# Shaping a minibinder against a sugar-phosphate isomerase

How does a small protein grip a surface that mixes charged side chains, exposed loop backbone and scattered nonpolar groups? Polar atoms that lose their water need new partners, while nonpolar patches need a matching shape. This site on a bacterial RpiB/LacA/LacB family sugar-phosphate isomerase poses both problems. Every structure and effect described here is predicted, and none rests on a binding measurement.

Target sequence: MRVYLGADHQGFFLKNKVRDYLTKAGYQITDYSNEELDPDDDFPKYAKLAAKRVVDEKDDTDVAILVCGGGQGMCMAANRIKGVRAIVASSVEDATYGRNDNDANVLCLPARVLDREYNIPLWRDIVDAFMNTPFAGAERYIRRNRELDQLD

The 70-residue binder has two helices joined by a long loop.

Starting sequence: LTLPELVYLTRKLSRAIQRAVVRNGSDSDSDLDDQTDIPDPELRRLYRRHLALKRAQAAAFARDLAEHGQ

This is the structural model for those sequences.
């Protein structure tokens, strides 16, 4: 499986930490963010690039992790793409339930909240929960996702 | 197997479960973590294997954390 990354200027440094963490863990990474910090960039192009690769992959196991200031803009942009199930996660529980119940395939991280110098690396625990939590596969969850995919 | 490989295999099996559930047309509220009695033998086997892979994945994650954590 492959992990697609995207970040605007507000998410640039947290995205680099996430990339380095997942690379060290042995994941295959494609980073669509600018190579250098661009303080004037706009998030929608990164959301489109990364999230579109998720839904184009036949094996349906690829994911994206998108980082901006609030996480909400990336999530809104990604969810404009059919088949994307993007979530914003500010807690381990957000990522765990988004995976378990909803088969979330795009994780949006709010750098303004998460990119803090604390002893407990919350962003790491959130990313681990997103990567390591399988979809439960209950029939009600599958049915609801099919209904979601049928919305115009 | 590495953690990323186990994550991949677990997710592939989740896709197989989804296809089996759709083929059967069942409204069962089966949850993999509840270990409920599942009447369909093929689906029961898939859920049991999914639980085994989930446990192997959790063990691989714990080993990686111990090797790279403080």

Each mutant is built on and compared with the baseline, the best design so far. Substitutions carry forward only when a mutant becomes the new baseline.

## Helix 1 and the loop near target Phe135

S14Y+D31I changes two lightly engaged binder residues: Ser14 grazes target Phe135, and Asp31 grazes target Ala136 and Arg140. The mutant ranks lower and has no reliable bound structure. Tyrosine may crowd the site, but either substitution could be responsible.

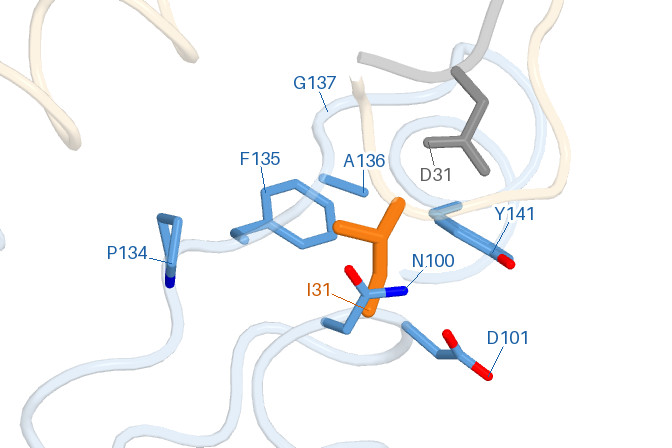
D31I laid onto the baseline pose near target Phe135 and Ala136, with the old side chain gray, the new one orange and target residues blue. Dashes in these pictures mark polar contacts in a single prediction; only those that persist from model to model count as bonds in the text.

Q18M replaces a glutamine resting against target Phe135 and Ile142. It is predicted to be tolerated. Methionine keeps both contacts, suggesting that the amide is dispensable.

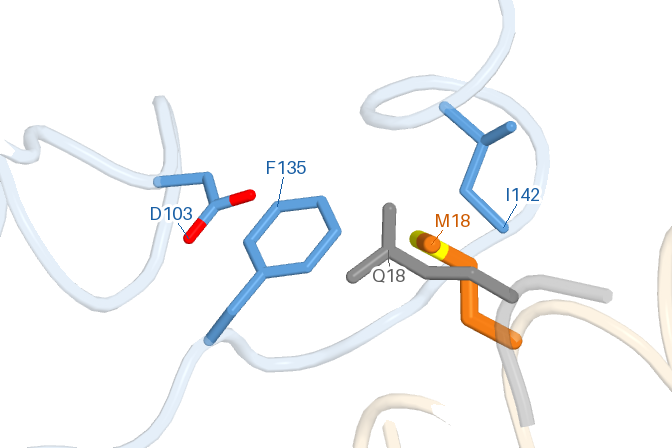
Q18M beside target Asp103, Phe135 and Ile142.

## Both helices along target Asp128 to Pro134

K54F+F61N alters helix 2, where Lys54 lies against target Pro134 and Phe61 against target Asp128. The pair is predicted to diminish binding. The binder shifts, Phe54 meets target Asn132, and Asn61 finds no lasting partner. Losing the original packing may outweigh the contacts gained.

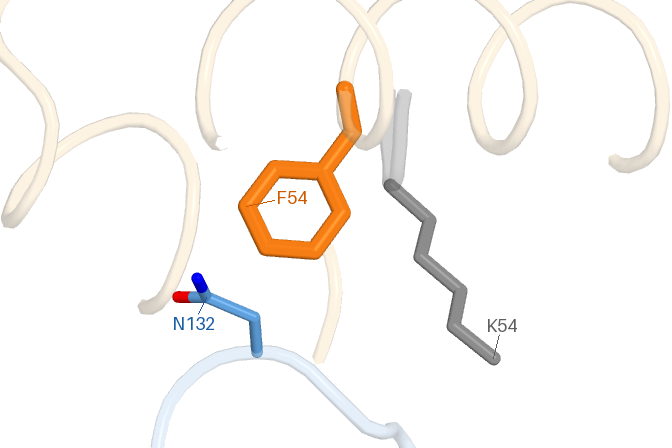
K54F near target Asn132, with the old binder laid onto the new pose.

R11E+D27R reverses two charges. Binder Arg11 touches target Met1 and Thr61 and hydrogen-bonds to the backbone of target Phe130 and Met131; binder Asp27 skims target Glu139 and Arg143. This mutant is far less likely to bind, by the model, and cannot be placed confidently. A plausible cause is that glutamate cannot donate hydrogen bonds to backbone carbonyls.

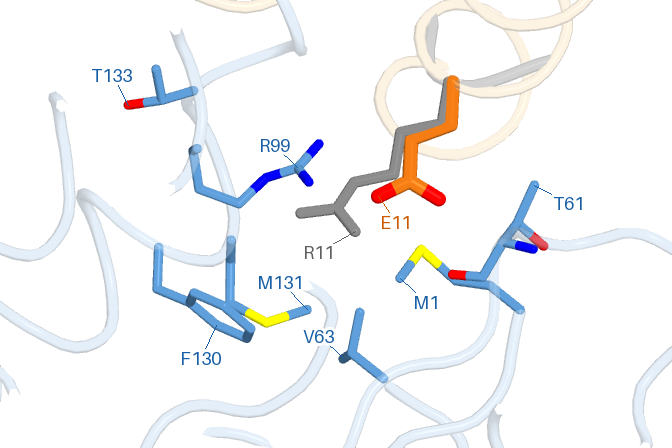
R11E laid onto the baseline pose near target Met1, Thr61, Phe130 and Met131.

Q57T shortens a side chain that hydrogen-bonds to the backbone of target Asn132. The ranking is essentially unchanged. Threonine only brushes that residue, so the bond appears to contribute little.

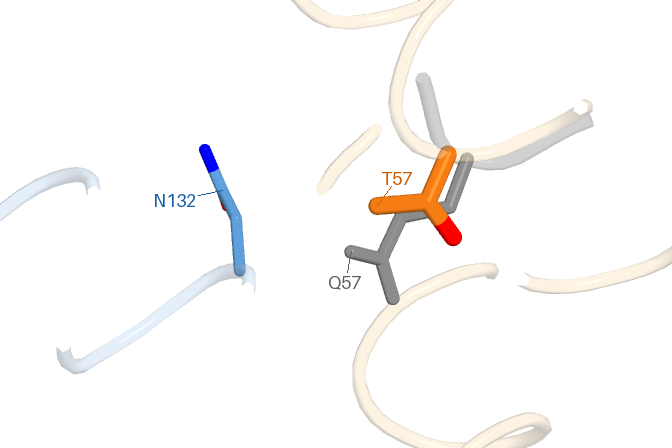
Q57T beside target Asn132.

## The loop and the far end of helix 2

D27R now appears alone, replacing the aspartate at the fringe of target Glu139 and Arg143. It is predicted to boost binding and becomes the baseline. Arg27 lies against target Glu139, where a positive charge probably suits better than a negative one. This also implicates R11E in the earlier pair's decline.

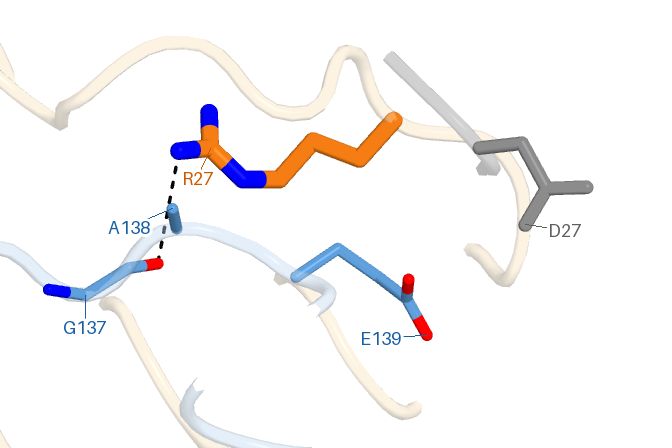
D27R near target Ala138 and Glu139, with the old binder laid onto the new pose.

R27K+F61M exchanges that arginine on target Glu139 and the phenylalanine now touching target Asp128 and Asn132. The mutant is predicted to bind worse. Lys27 makes no stable contact, and Met61 keeps only target Asn132. Preserving charge and hydrophobicity is apparently insufficient, though the two effects cannot be separated.

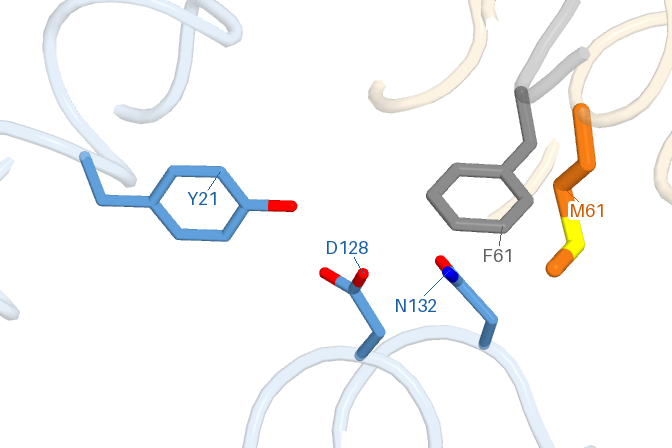
F61M among target Tyr21, Asp128 and Asn132.

H68K replaces a histidine in glancing contact with target Lys24. Predicted binding hardly changes. The new lysine has no persistent partner, consistent with a peripheral position.

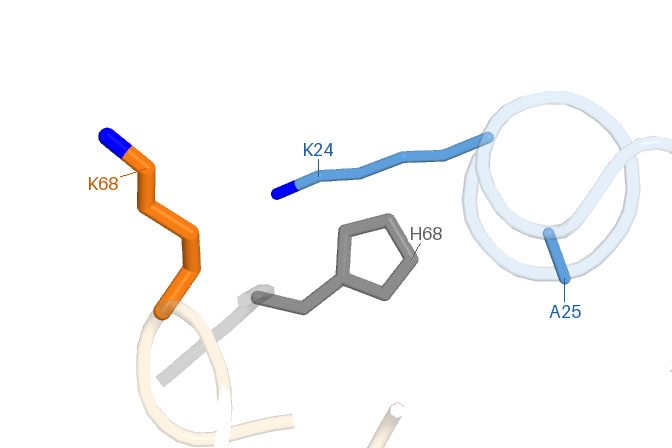
H68K near target Lys24 and Ala25.

S14W+H68D changes the light contacts with target Phe135 and Lys24, respectively. The combination is predicted to be severely damaging. Yet Trp14 packs along target Phe135 to Gly137 with a hydrogen bond to the backbone, and Asp68 forms a salt bridge with target Lys24. Meanwhile, binder Gln18 loses target Ile142 and binder Leu32 loses target Ala136, so the bulky indole may be displacing its neighbors.

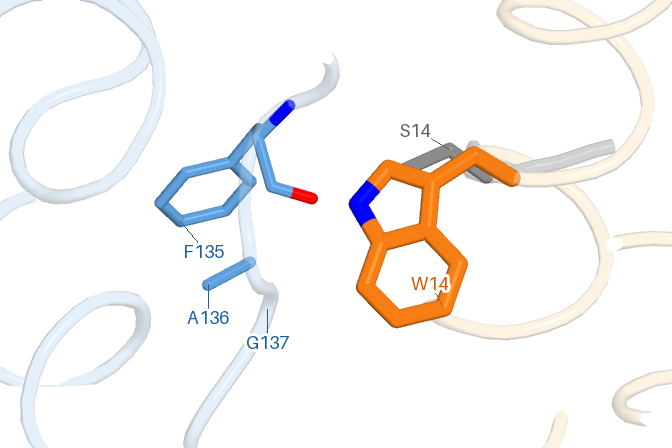
S14W beside target Phe135, Ala136 and Gly137.

F61S removes the ring that covers target Asp128 and Asn132. It ranks lower. Serine scarcely reaches target Asn132, and this isolated substitution suggests that the broad aromatic surface matters, in keeping with the asparagine and methionine mutants.

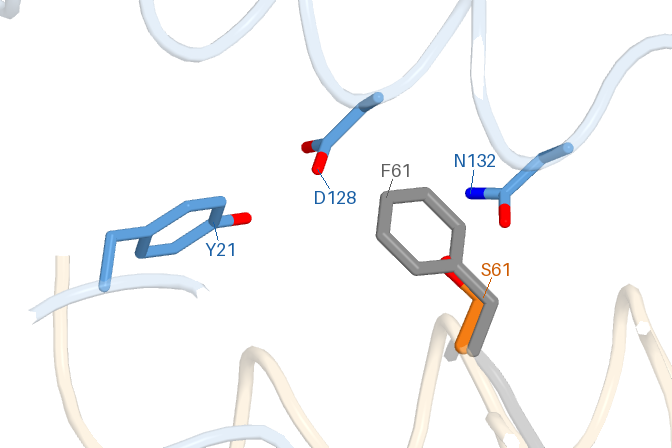
F61S among target Tyr21, Asp128 and Asn132.

D64I replaces a helix 2 aspartate that has no regular target partner. The predicted effect is neutral. Isoleucine has none either, so its nonpolar surface probably goes unused.

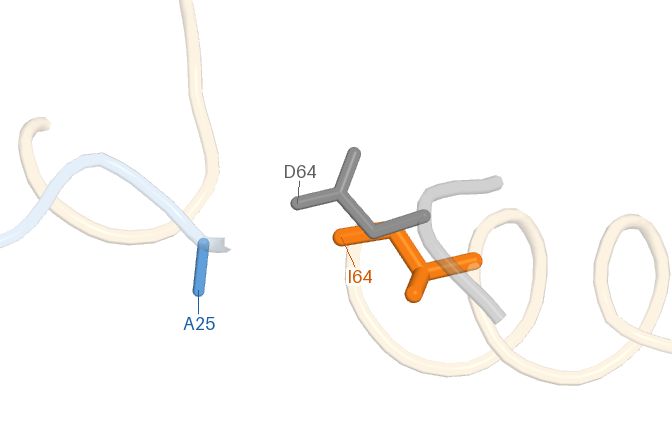
D64I near target Ala25.

## Helix 1 near target Met1 and Thr61

K12R+L32K alters binder Lys12, which grazes target Asp59 and Thr61, and loop residue Leu32, which packs against target Ala136 and Gly137 and shares a backbone hydrogen bond with the former. The pair is predicted to be tolerated. Arg12 settles on target Thr61, while Lys32 merely brushes target Arg140. New contacts from binder Thr10 and Tyr47 may offset the loop's losses.

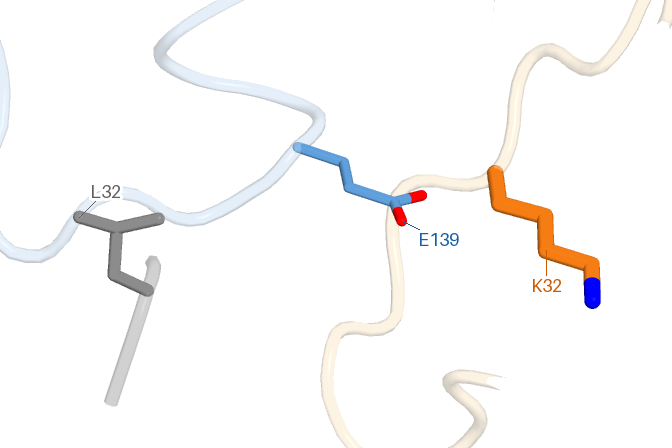
L32K near target Glu139, with the old binder laid onto the new pose.

V7F enlarges a valine seated against target Met1. The mutant is predicted to bind much worse. No dependable pose emerges, but a reasonable inference is that the ring exceeds the available space.

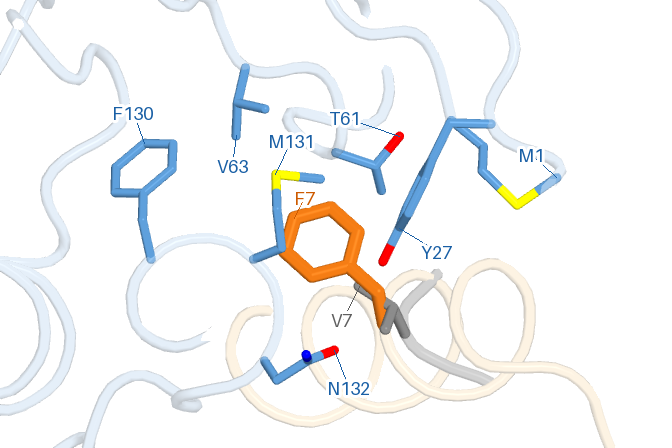
V7F among target Met1, Tyr27, Phe130 and Met131.

R11Q+R27M removes two binder arginines, the first bonded to the backbone of target Phe130 and Met131, the second resting on target Glu139. It ranks far lower, with no trustworthy placement. Glutamine can donate hydrogen bonds but may lack the reach or charge needed here; losing Arg27 could add to the cost.

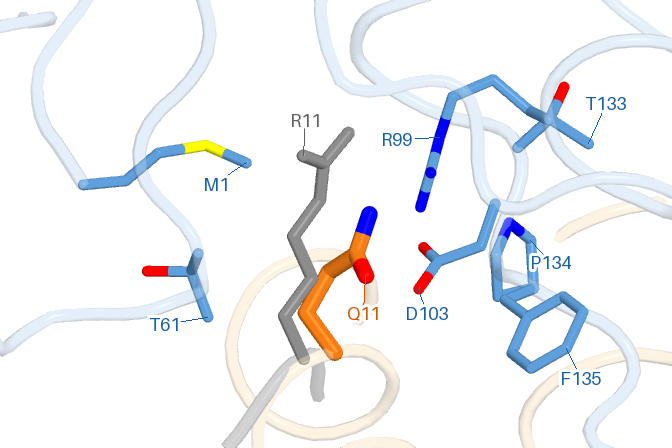
R11Q near target Met1, Thr61 and Arg99.

L3N+K12S changes two marginal contacts, Leu3 with target Tyr27 and Asn132, and Lys12 with target Asp59 and Thr61. By the model, binding becomes far less likely. The pose is uncertain, and such faint original contacts do not explain so large an effect.

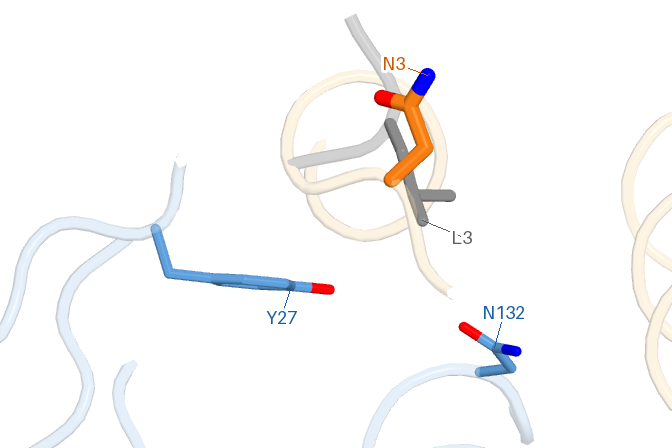
L3N near target Tyr27 and Asn132.

## The loop leading into helix 2

I38H replaces a loop isoleucine with no consistent target contact. It is predicted to be advantageous and joins D27R in the baseline. His38 hydrogen-bonds to target Glu139 and the pose shifts, bringing binder Thr10 onto target Pro134 and binder Val21 onto target Glu139. Binder Tyr47 also bonds to the backbone of target Gly137. Together these gains may outweigh the bonds that binder Asp29 loses to target Arg140.

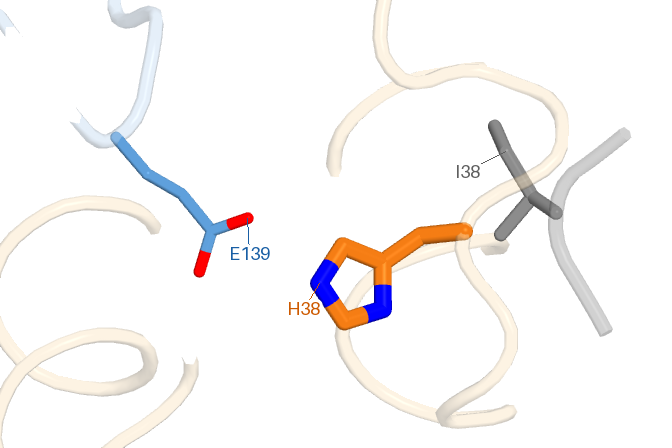
I38H beside target Glu139.

## The surface around target Tyr27 and Asn132

V7L+D33Y changes the valine on target Met1 and a loop aspartate that now forms a salt bridge with target Arg140. The pair is predicted to diminish binding sharply. Leu7 touches target Met1, Tyr27, Met131 and Asn132, but binder Pro4, Tyr8 and Thr10 each lose a contact, and Tyr33 has no steady partner. Crowding under helix 1 and the missing salt bridge are both plausible causes.

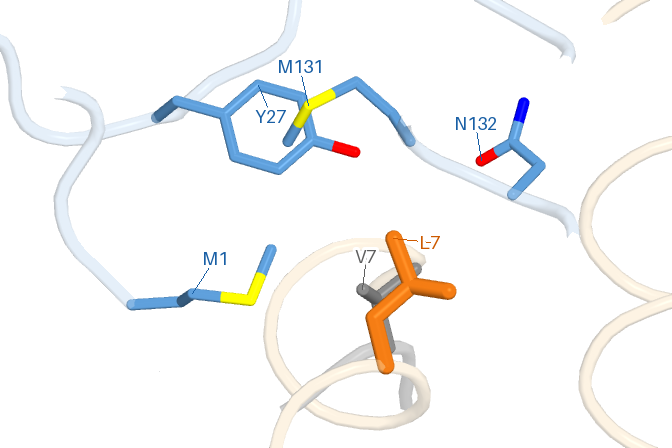
V7L among target Met1, Tyr27, Met131 and Asn132.

P4I+Q57L replaces the proline against target Gly26 and Tyr27 and the glutamine bonded to the backbone of target Asn132. The mutant ranks higher and becomes the baseline. Ile4 keeps proline's partners, Leu57 packs against target Asn132, and binder Ser14 gains a hydrogen bond to the backbone of target Phe135. Better nonpolar packing may seat the helices more closely, though neither substitution can be credited alone.

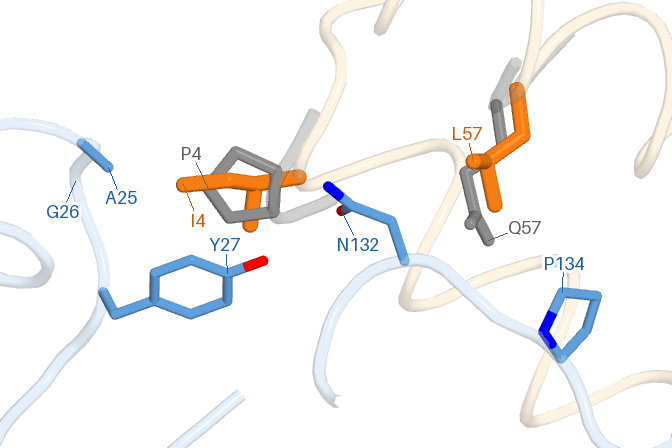
P4I+Q57L near target Gly26, Tyr27 and Asn132.

## The interface as a whole

The best design overall carries P4I+D27R+I38H+Q57L. It ranks far higher than the start, and its interface is predicted with confidence.

Final sequence: LTLIELVYLTRKLSRAIQRAVVRNGSRSDSDLDDQTDHPDPELRRLYRRHLALKRALAAAFARDLAEHGQ

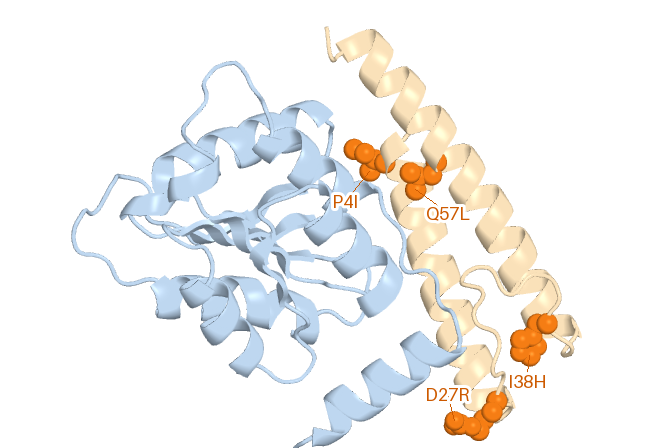
The final complex, with the target pale blue, the binder pale orange and side chains that differ from the start as orange spheres.

The predictions favor a closely fitted helix 1. Its Arg11 supplies hydrogen bonds to the backbone of target Phe130 and Met131, and compact Val7 sits on target Met1. Binder Arg15 pairs with target Asp60 and Asp103, although no mutant tests it. In the loop, arginine at 27 and histidine at 38 are favored, each meeting target Glu139 when introduced, though only His38 retains a clear contact in the final model. Binder Asp33 complements target Arg140. Elsewhere, the model prefers aromatic Phe61 against target Asp128 and Asn132, and the nonpolar pair Ile4 and Leu57.

The predictions argue against replacing binder Arg11, removing the ring at 61 or adding bulk at 7. Large aromatics at 14 also look unfavorable, although that evidence comes only from paired substitutions. Extra contacts at one position are no guarantee of better predicted binding when neighboring residues lose theirs.